The surface covered here belongs to a bacterial PadR-family transcription regulator N-terminal domain. It runs from the start of the chain across parts of two helices and onto neighbouring strands, mixing nonpolar side chains with charged ones. The binder is a nanobody, a single antibody domain with three variable loops, CDR1 to CDR3. Every structure and binding effect described below comes from computation, with nothing measured at the bench.

The target sequence is: MIIDSFKNLTESMFYVLMAFYEKETFGTEIVEFITRVSNGRVPMGPGTLYTILSKFEEGGLIIEIAVEGRKRTYQITQKGRDVFDEEIRRLDEVLETAHSLKKRVDDHKV

The starting nanobody is: QVQLQESGGGLVQAGGSLRLSCAASGSSVTGNIVTWYRQAPGKQREWVATMDDGGKLYYASSVEGRFTLSRDNAKNTVYLQMNSLKPEDTAVYYCNLVANFRKYWGQGTQVTVSS

Residues are numbered sequentially along each chain, without an antibody numbering scheme. Mutations are always in the nanobody, and each variant is built on and compared with the reference, the best design up to that point.

Does changing Gly31 to Asn and Asp53 to Ser improve the modelled fit with the target? No, predicted binding worsens sharply, and the variant cannot be placed reliably on the target. In the reference, the backbone of Gly31 in CDR1 hydrogen bonds to the target's Lys79. Asp53 in CDR2 forms a salt bridge with that lysine, rests against the target's Thr77 and Gln78, and hydrogen bonds to the backbone of Gln78 and Lys79. Serine lacks the charge, and asparagine may constrain a backbone that glycine leaves flexible. Either could be responsible.

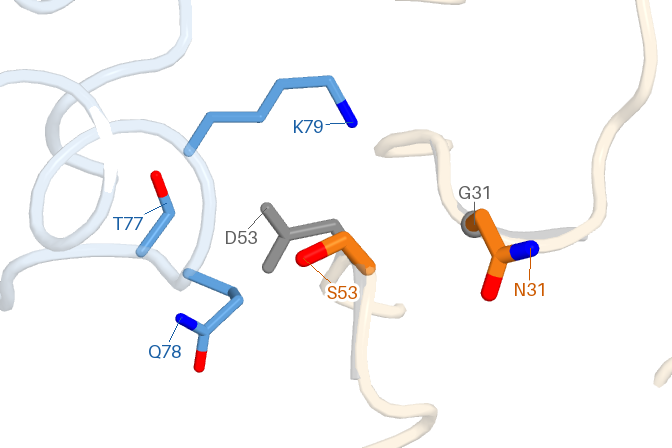
Asp53 to Ser and Gly31 to Asn are laid onto the earlier pose near the target's Thr77, Gln78 and Lys79, with old side chains in gray, new ones in orange and target residues in blue. Only one of the repeated predictions is pictured each time, with dashes for its possible hydrogen bonds; only those that persist from model to model count as bonds in the text.

Is the Phe101 to Tyr variant predicted to improve on the reference? Yes, it is an improvement. The phenylalanine in CDR3 sits against the target's Phe6, Gly59, Leu61 and Val83, a largely nonpolar patch. Tyrosine keeps all of these and also reaches Met1, Ile2, Ile3 and Lys79. Its hydroxyl makes no identified hydrogen bond, so broader packing is the likelier explanation. Tyr101 joins the reference.

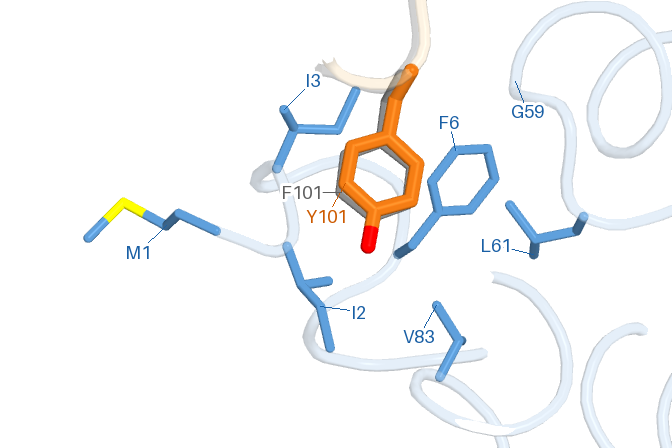
Phe101 to Tyr is shown with the target's Met1, Ile2, Ile3, Phe6, Gly59, Leu61 and Val83.

Is there any predicted binding penalty from Ile33 to Pro with Arg102 to Asp? Yes, a heavy one, and no convincing complex emerges. Ile33 in CDR1 had nestled against the target's Gly60, Ile63 and Thr77, while Arg102 in CDR3 only grazed Glu58. Proline shortens a nonpolar side chain and restricts the backbone, and aspartate puts negative charge near a glutamate. Both are plausible causes, and this pair cannot separate them.

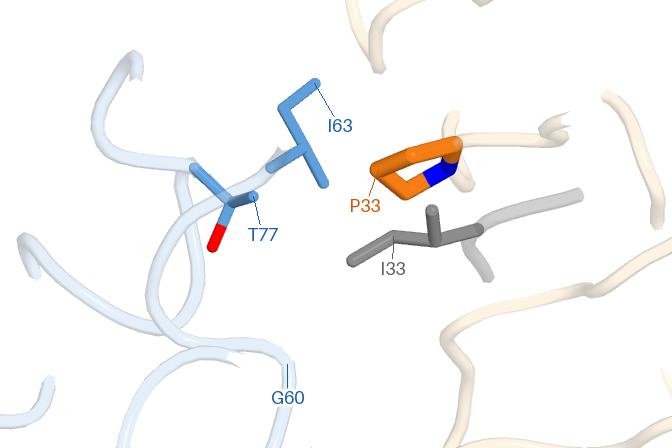
Ile33 to Pro is shown with the target's Gly60, Ile63 and Thr77.

With Thr50 to Ile and Tyr58 to Phe, is the nanobody expected to bind more tightly or more loosely? More tightly. Both CDR2 positions face the target's strands. Thr50 packed against Ile63, whereas isoleucine only brushes Ile63 and Glu64. Phe58 keeps the tyrosine's packing on the target's Ile63, Ile65 and Gln75 but gives up its hydrogen bond to Gln75. Meanwhile, Trp47 in the nanobody framework gains a hydrogen bond to the target's Glu64. A small resettling of the interface may explain the gain, though neither mutation can claim it alone. Both are carried forward.

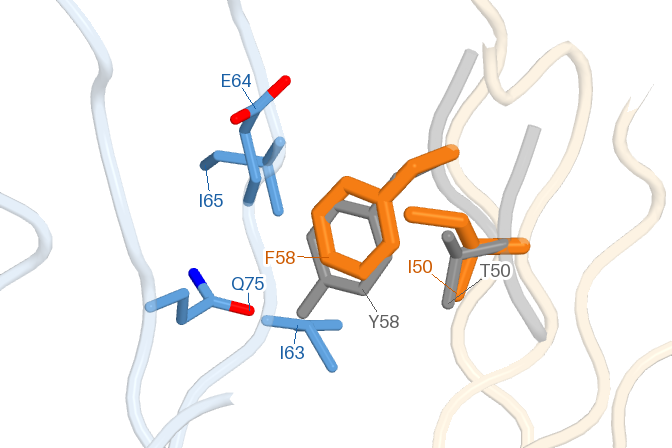
Tyr58 to Phe and Thr50 to Ile are shown with the target's Ile63, Glu64, Ile65 and Gln75.

Does Asp52 to Thr make the modelled interface more complementary? No, predicted binding worsens. This CDR2 aspartate lies just within reach of the target's Ile63 and Gln75, and threonine retains only the faint contact with Ile63. So small a change in contacts does not explain the loss. Asp52 stays.

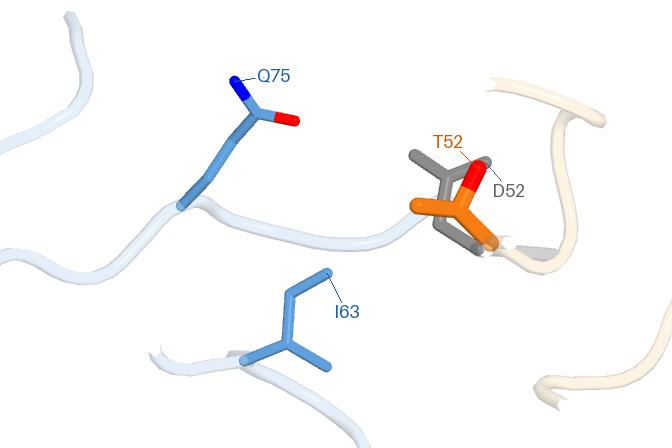
Asp52 to Thr is shown with the target's Ile63 and Gln75.

Do the predictions put the Tyr101 to Leu variant ahead of the reference? No, it is a long step backward. Leucine still meets the target's Phe6, Gly59 and Lys79 but loses Met1, Ile2, Ile3, Leu61 and Val83. The target's Lys79 also loses its hydrogen bond to the nanobody's Gly31 and its salt bridge to Asp53. Being nonpolar is apparently not enough here: the broad ring seems both to fill the patch and to help hold the lysine near its partners.

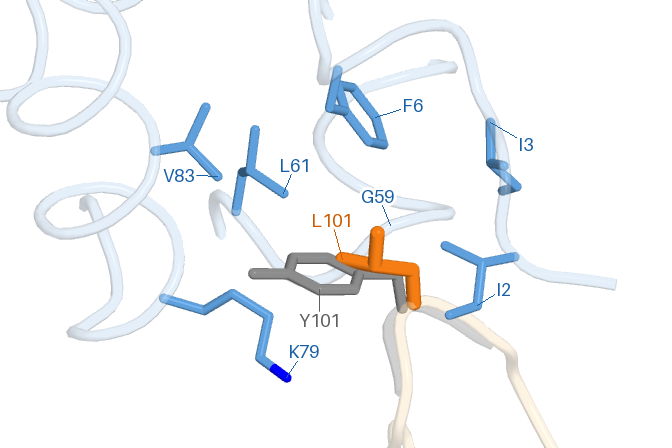
Tyr101 to Leu is shown with the target's Ile2, Ile3, Phe6, Gly59, Leu61, Lys79 and Val83.

Does the model assign any penalty to Ile33 to Lys with Phe58 to Trp? Yes, a severe one, leaving no trustworthy binding pose. Lysine brings a charge to the spot where isoleucine lay against the target's Gly60, Ile63 and Thr77. Tryptophan needs more room than the phenylalanine did beside Ile63, Ile65 and Gln75. Burying a charge can be costly, as can crowding, but their shares are unknown.

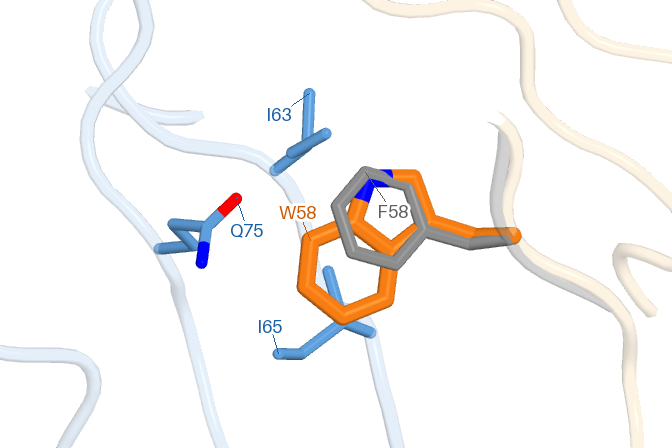
Phe58 to Trp is laid onto the earlier pose beside the target's Ile63, Ile65 and Gln75.

Is the variant with Asp53 to Asn and Tyr101 to Ser a tighter or a looser binder in the predictions? Far looser, with no dependable placement on the target. Asparagine resembles aspartate in shape but cannot form a salt bridge with the target's Lys79. Serine is much too small to span the patch that tyrosine covers from Met1 to Val83. Two well-connected positions change together, so the blame cannot be divided.

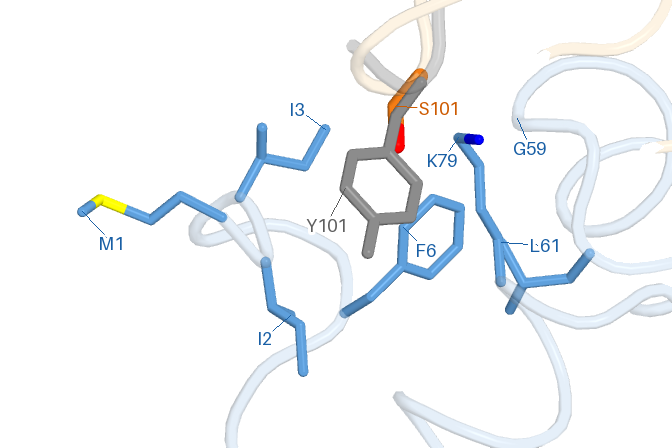
Tyr101 to Ser is laid onto the earlier pose among the target's Met1, Ile2, Ile3, Phe6, Gly59, Leu61 and Lys79.

Do Asn32 to Gln and Tyr101 to Glu improve the computed fit? No, predicted binding worsens. Asn32 in CDR1 hydrogen bonded to the target's Lys79, while the longer glutamine finds no lasting contact. Glu101 makes its own salt bridge with Lys79 and touches Ile3 and Phe6, but abandons the rest of the tyrosine's patch. The nanobody's Gly31 and Asp53 lose their hydrogen bond and salt bridge to the lysine's side chain, so the new charge pair appears to replace an existing one while packing is lost.

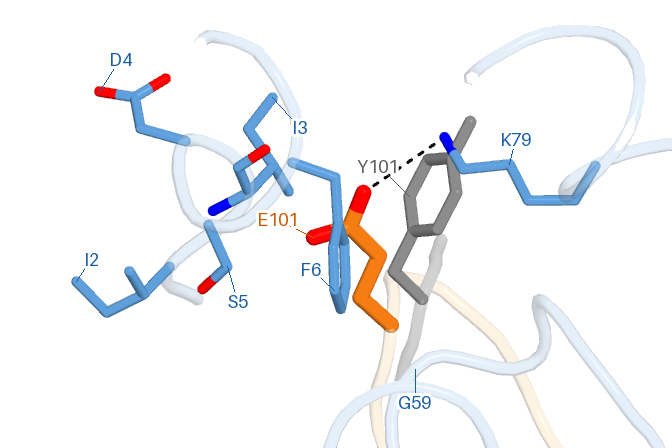
Tyr101 to Glu is shown with the target's Ile2, Ile3, Asp4, Ser5, Phe6, Gly59 and Lys79.

Is Phe58 to Leu with Tyr101 to Phe expected to outdo the reference? No, it falls far behind. Leu58 keeps the target's Ile65 but lets go of Ile63 and Gln75. Phe101 holds most of the nonpolar patch, losing Met1 and Lys79. Returning to phenylalanine undoes an earlier gain and probably contributes, but the leucine's part is not isolated.

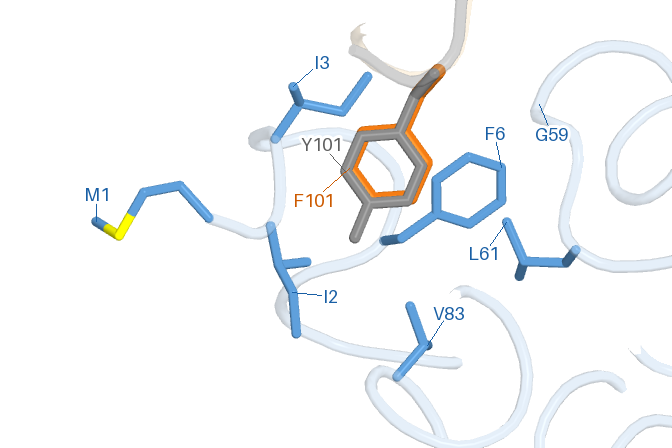
Tyr101 to Phe is shown with the target's Met1, Ile2, Ile3, Phe6, Gly59, Leu61 and Val83.

Is there a predicted cost to Gly54 to Asn with Lys103 to Arg? None; the pair brings a bonus. Gly54 in CDR2 had no stable contact, and asparagine just reaches the target's Gln78. In CDR3, Lys103 packed against the target's Glu58 and formed a salt bridge with it. Arginine keeps the packing and trades the bridge for hydrogen bonds to the backbone of Glu57 and Glu58, while the nanobody's Tyr101 slips away from Gly59. Arginine's multiple hydrogen bond donors suit the exposed carbonyls near a helix end, which may explain the gain, although Asn54 could contribute. Both mutations enter the reference.

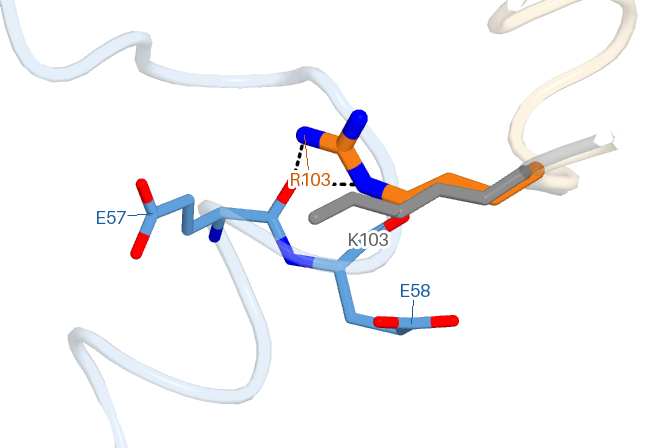
Lys103 to Arg is shown with the target's Glu57 and Glu58.

Does Asp53 to Glu give a tighter or a looser predicted binder? A much looser one. Glutamate still rests on the target's Thr77 and Gln78 and bonds to the Gln78 backbone, but loses both the salt bridge and the backbone hydrogen bond to Lys79. The nanobody's Gly31 and Asn32 also release that lysine, and Ile33 loses the target's Gly60. The charge is unchanged, so one extra methylene seems enough to upset this network.

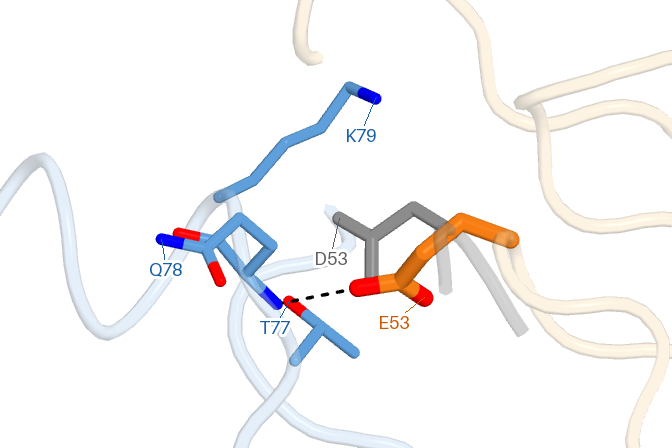
Asp53 to Glu is shown with the target's Thr77, Gln78 and Lys79.

Does Asn54 to Leu improve complementarity in the model? No, predicted binding is essentially unchanged. Leucine turns a glancing contact with the target's Gln78 into proper packing, yet that brings no clear benefit, perhaps because the position lies at the rim of the interface. The reference keeps Asn54.

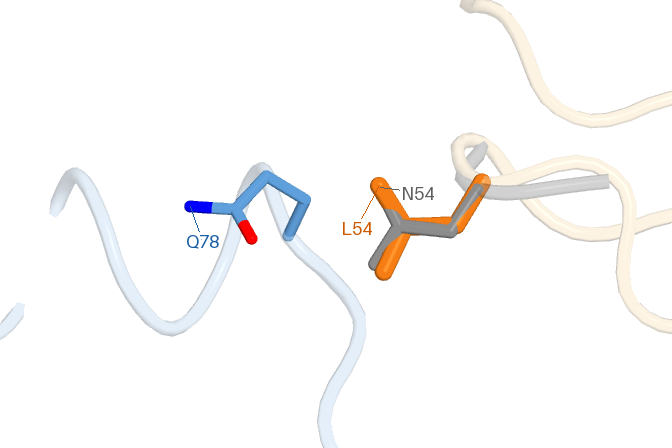
Asn54 to Leu is shown with the target's Gln78.

Is the variant with Phe58 to Trp and Arg103 to His predicted to be an advance? No, it is a major setback. Histidine preserves arginine's packing on the target's Glu58 and its backbone hydrogen bonds to Glu57 and Glu58, though it is usually uncharged. Trp58 keeps the target's Ile65 and Gln75 but loses Ile63, and the nanobody's Tyr101 loses Phe6. The bulkier ring or the missing charge may shift the fit, but these modest contact changes do not fully explain the drop.

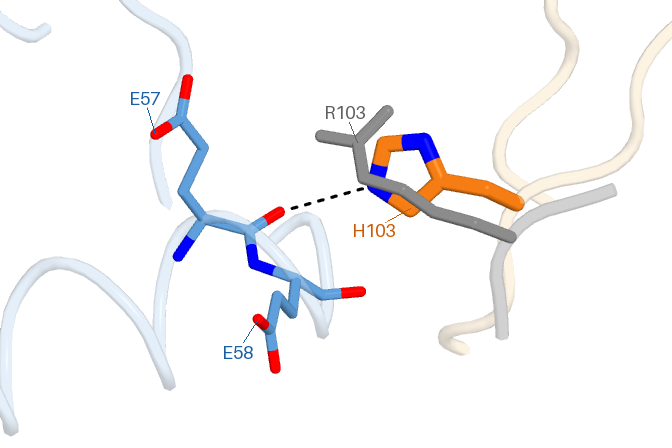
Arg103 to His is shown with the target's Glu57 and Glu58.

Is any binding penalty computed for Phe58 to Gln with Val98 to Asn? Yes, a large one. Gln58 packs against the target's Ile65 and hydrogen bonds to Gln75 but loses Ile63. Val98 in CDR3 lightly touched the target's Gly59, Gly60 and Lys79, whereas asparagine bonds to the backbone of Glu58. The nanobody's Arg103 loses its own bonds to the Glu57 and Glu58 backbone, suggesting competition for that site, though neither mutation is tested alone here.

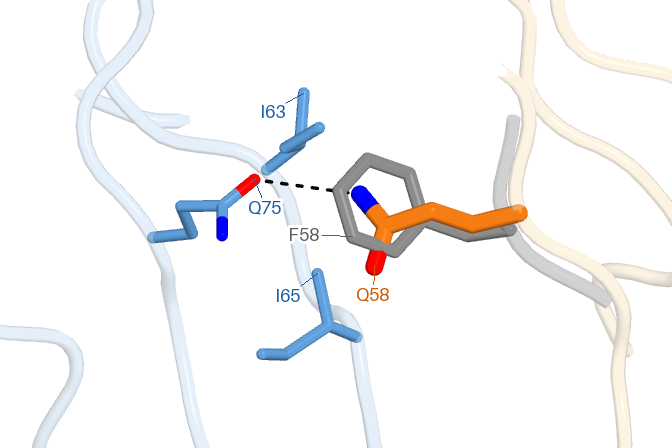
Phe58 to Gln is shown with the target's Ile63, Ile65 and Gln75.

With Phe58 to Ser, is predicted binding tighter or looser? Neither; it roughly matches the reference. Serine keeps only the target's Ile65, giving up Ile63 and Gln75, and the contacts do not explain why this costs so little. The ring is apparently dispensable, which cautions against blaming lost packing at this position for the earlier paired losses. Phe58 is retained.

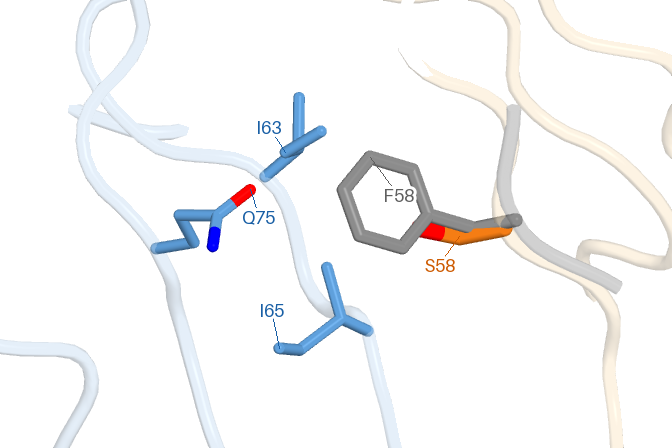
Phe58 to Ser is shown with the target's Ile63, Ile65 and Gln75.

The best design overall carries Thr50 to Ile, Gly54 to Asn, Tyr58 to Phe, Phe101 to Tyr and Lys103 to Arg. It is predicted to bind far better than the starting nanobody, with a confidently modelled interface.

Its sequence is: QVQLQESGGGLVQAGGSLRLSCAASGSSVTGNIVTWYRQAPGKQREWVAIMDDNGKLFYASSVEGRFTLSRDNAKNTVYLQMNSLKPEDTAVYYCNLVANYRRYWGQGTQVTVSS

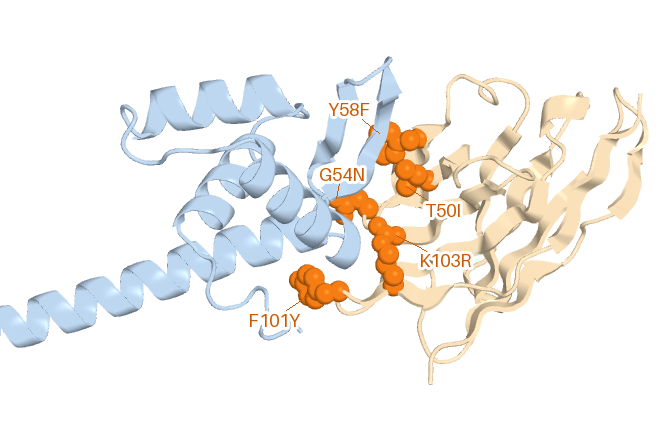
The final complex has the target in pale blue and the nanobody in pale orange, with side chains that differ from the start as orange spheres.

For this target, the predictions favor two anchors above all. One is a broad aromatic side chain at nanobody position 101, with tyrosine the best tried, covering the target's first residues, Phe6, Leu61 and Val83. The other is a short acid, Asp53, which joins the nanobody's Gly31 and Asn32 around the target's Lys79. Leucine at 101 and glutamate at 53 each carry a large predicted cost on their own, and threonine at 52 a smaller one.

Around these anchors, the favored design places nonpolar Ile33 against the target's Gly60, Ile63 and Thr77, Trp47 against Glu64 and Ile65, and Arg103 at the backbone of Glu57 and Glu58, although none of these is tested in isolation. There is more freedom at position 54, where asparagine and leucine perform alike, and at 58, where serine about matches phenylalanine. The changes to avoid are those that shrink the aromatic patch or disturb the bonds around Lys79, even when they offer a new hydrogen bond or salt bridge in exchange.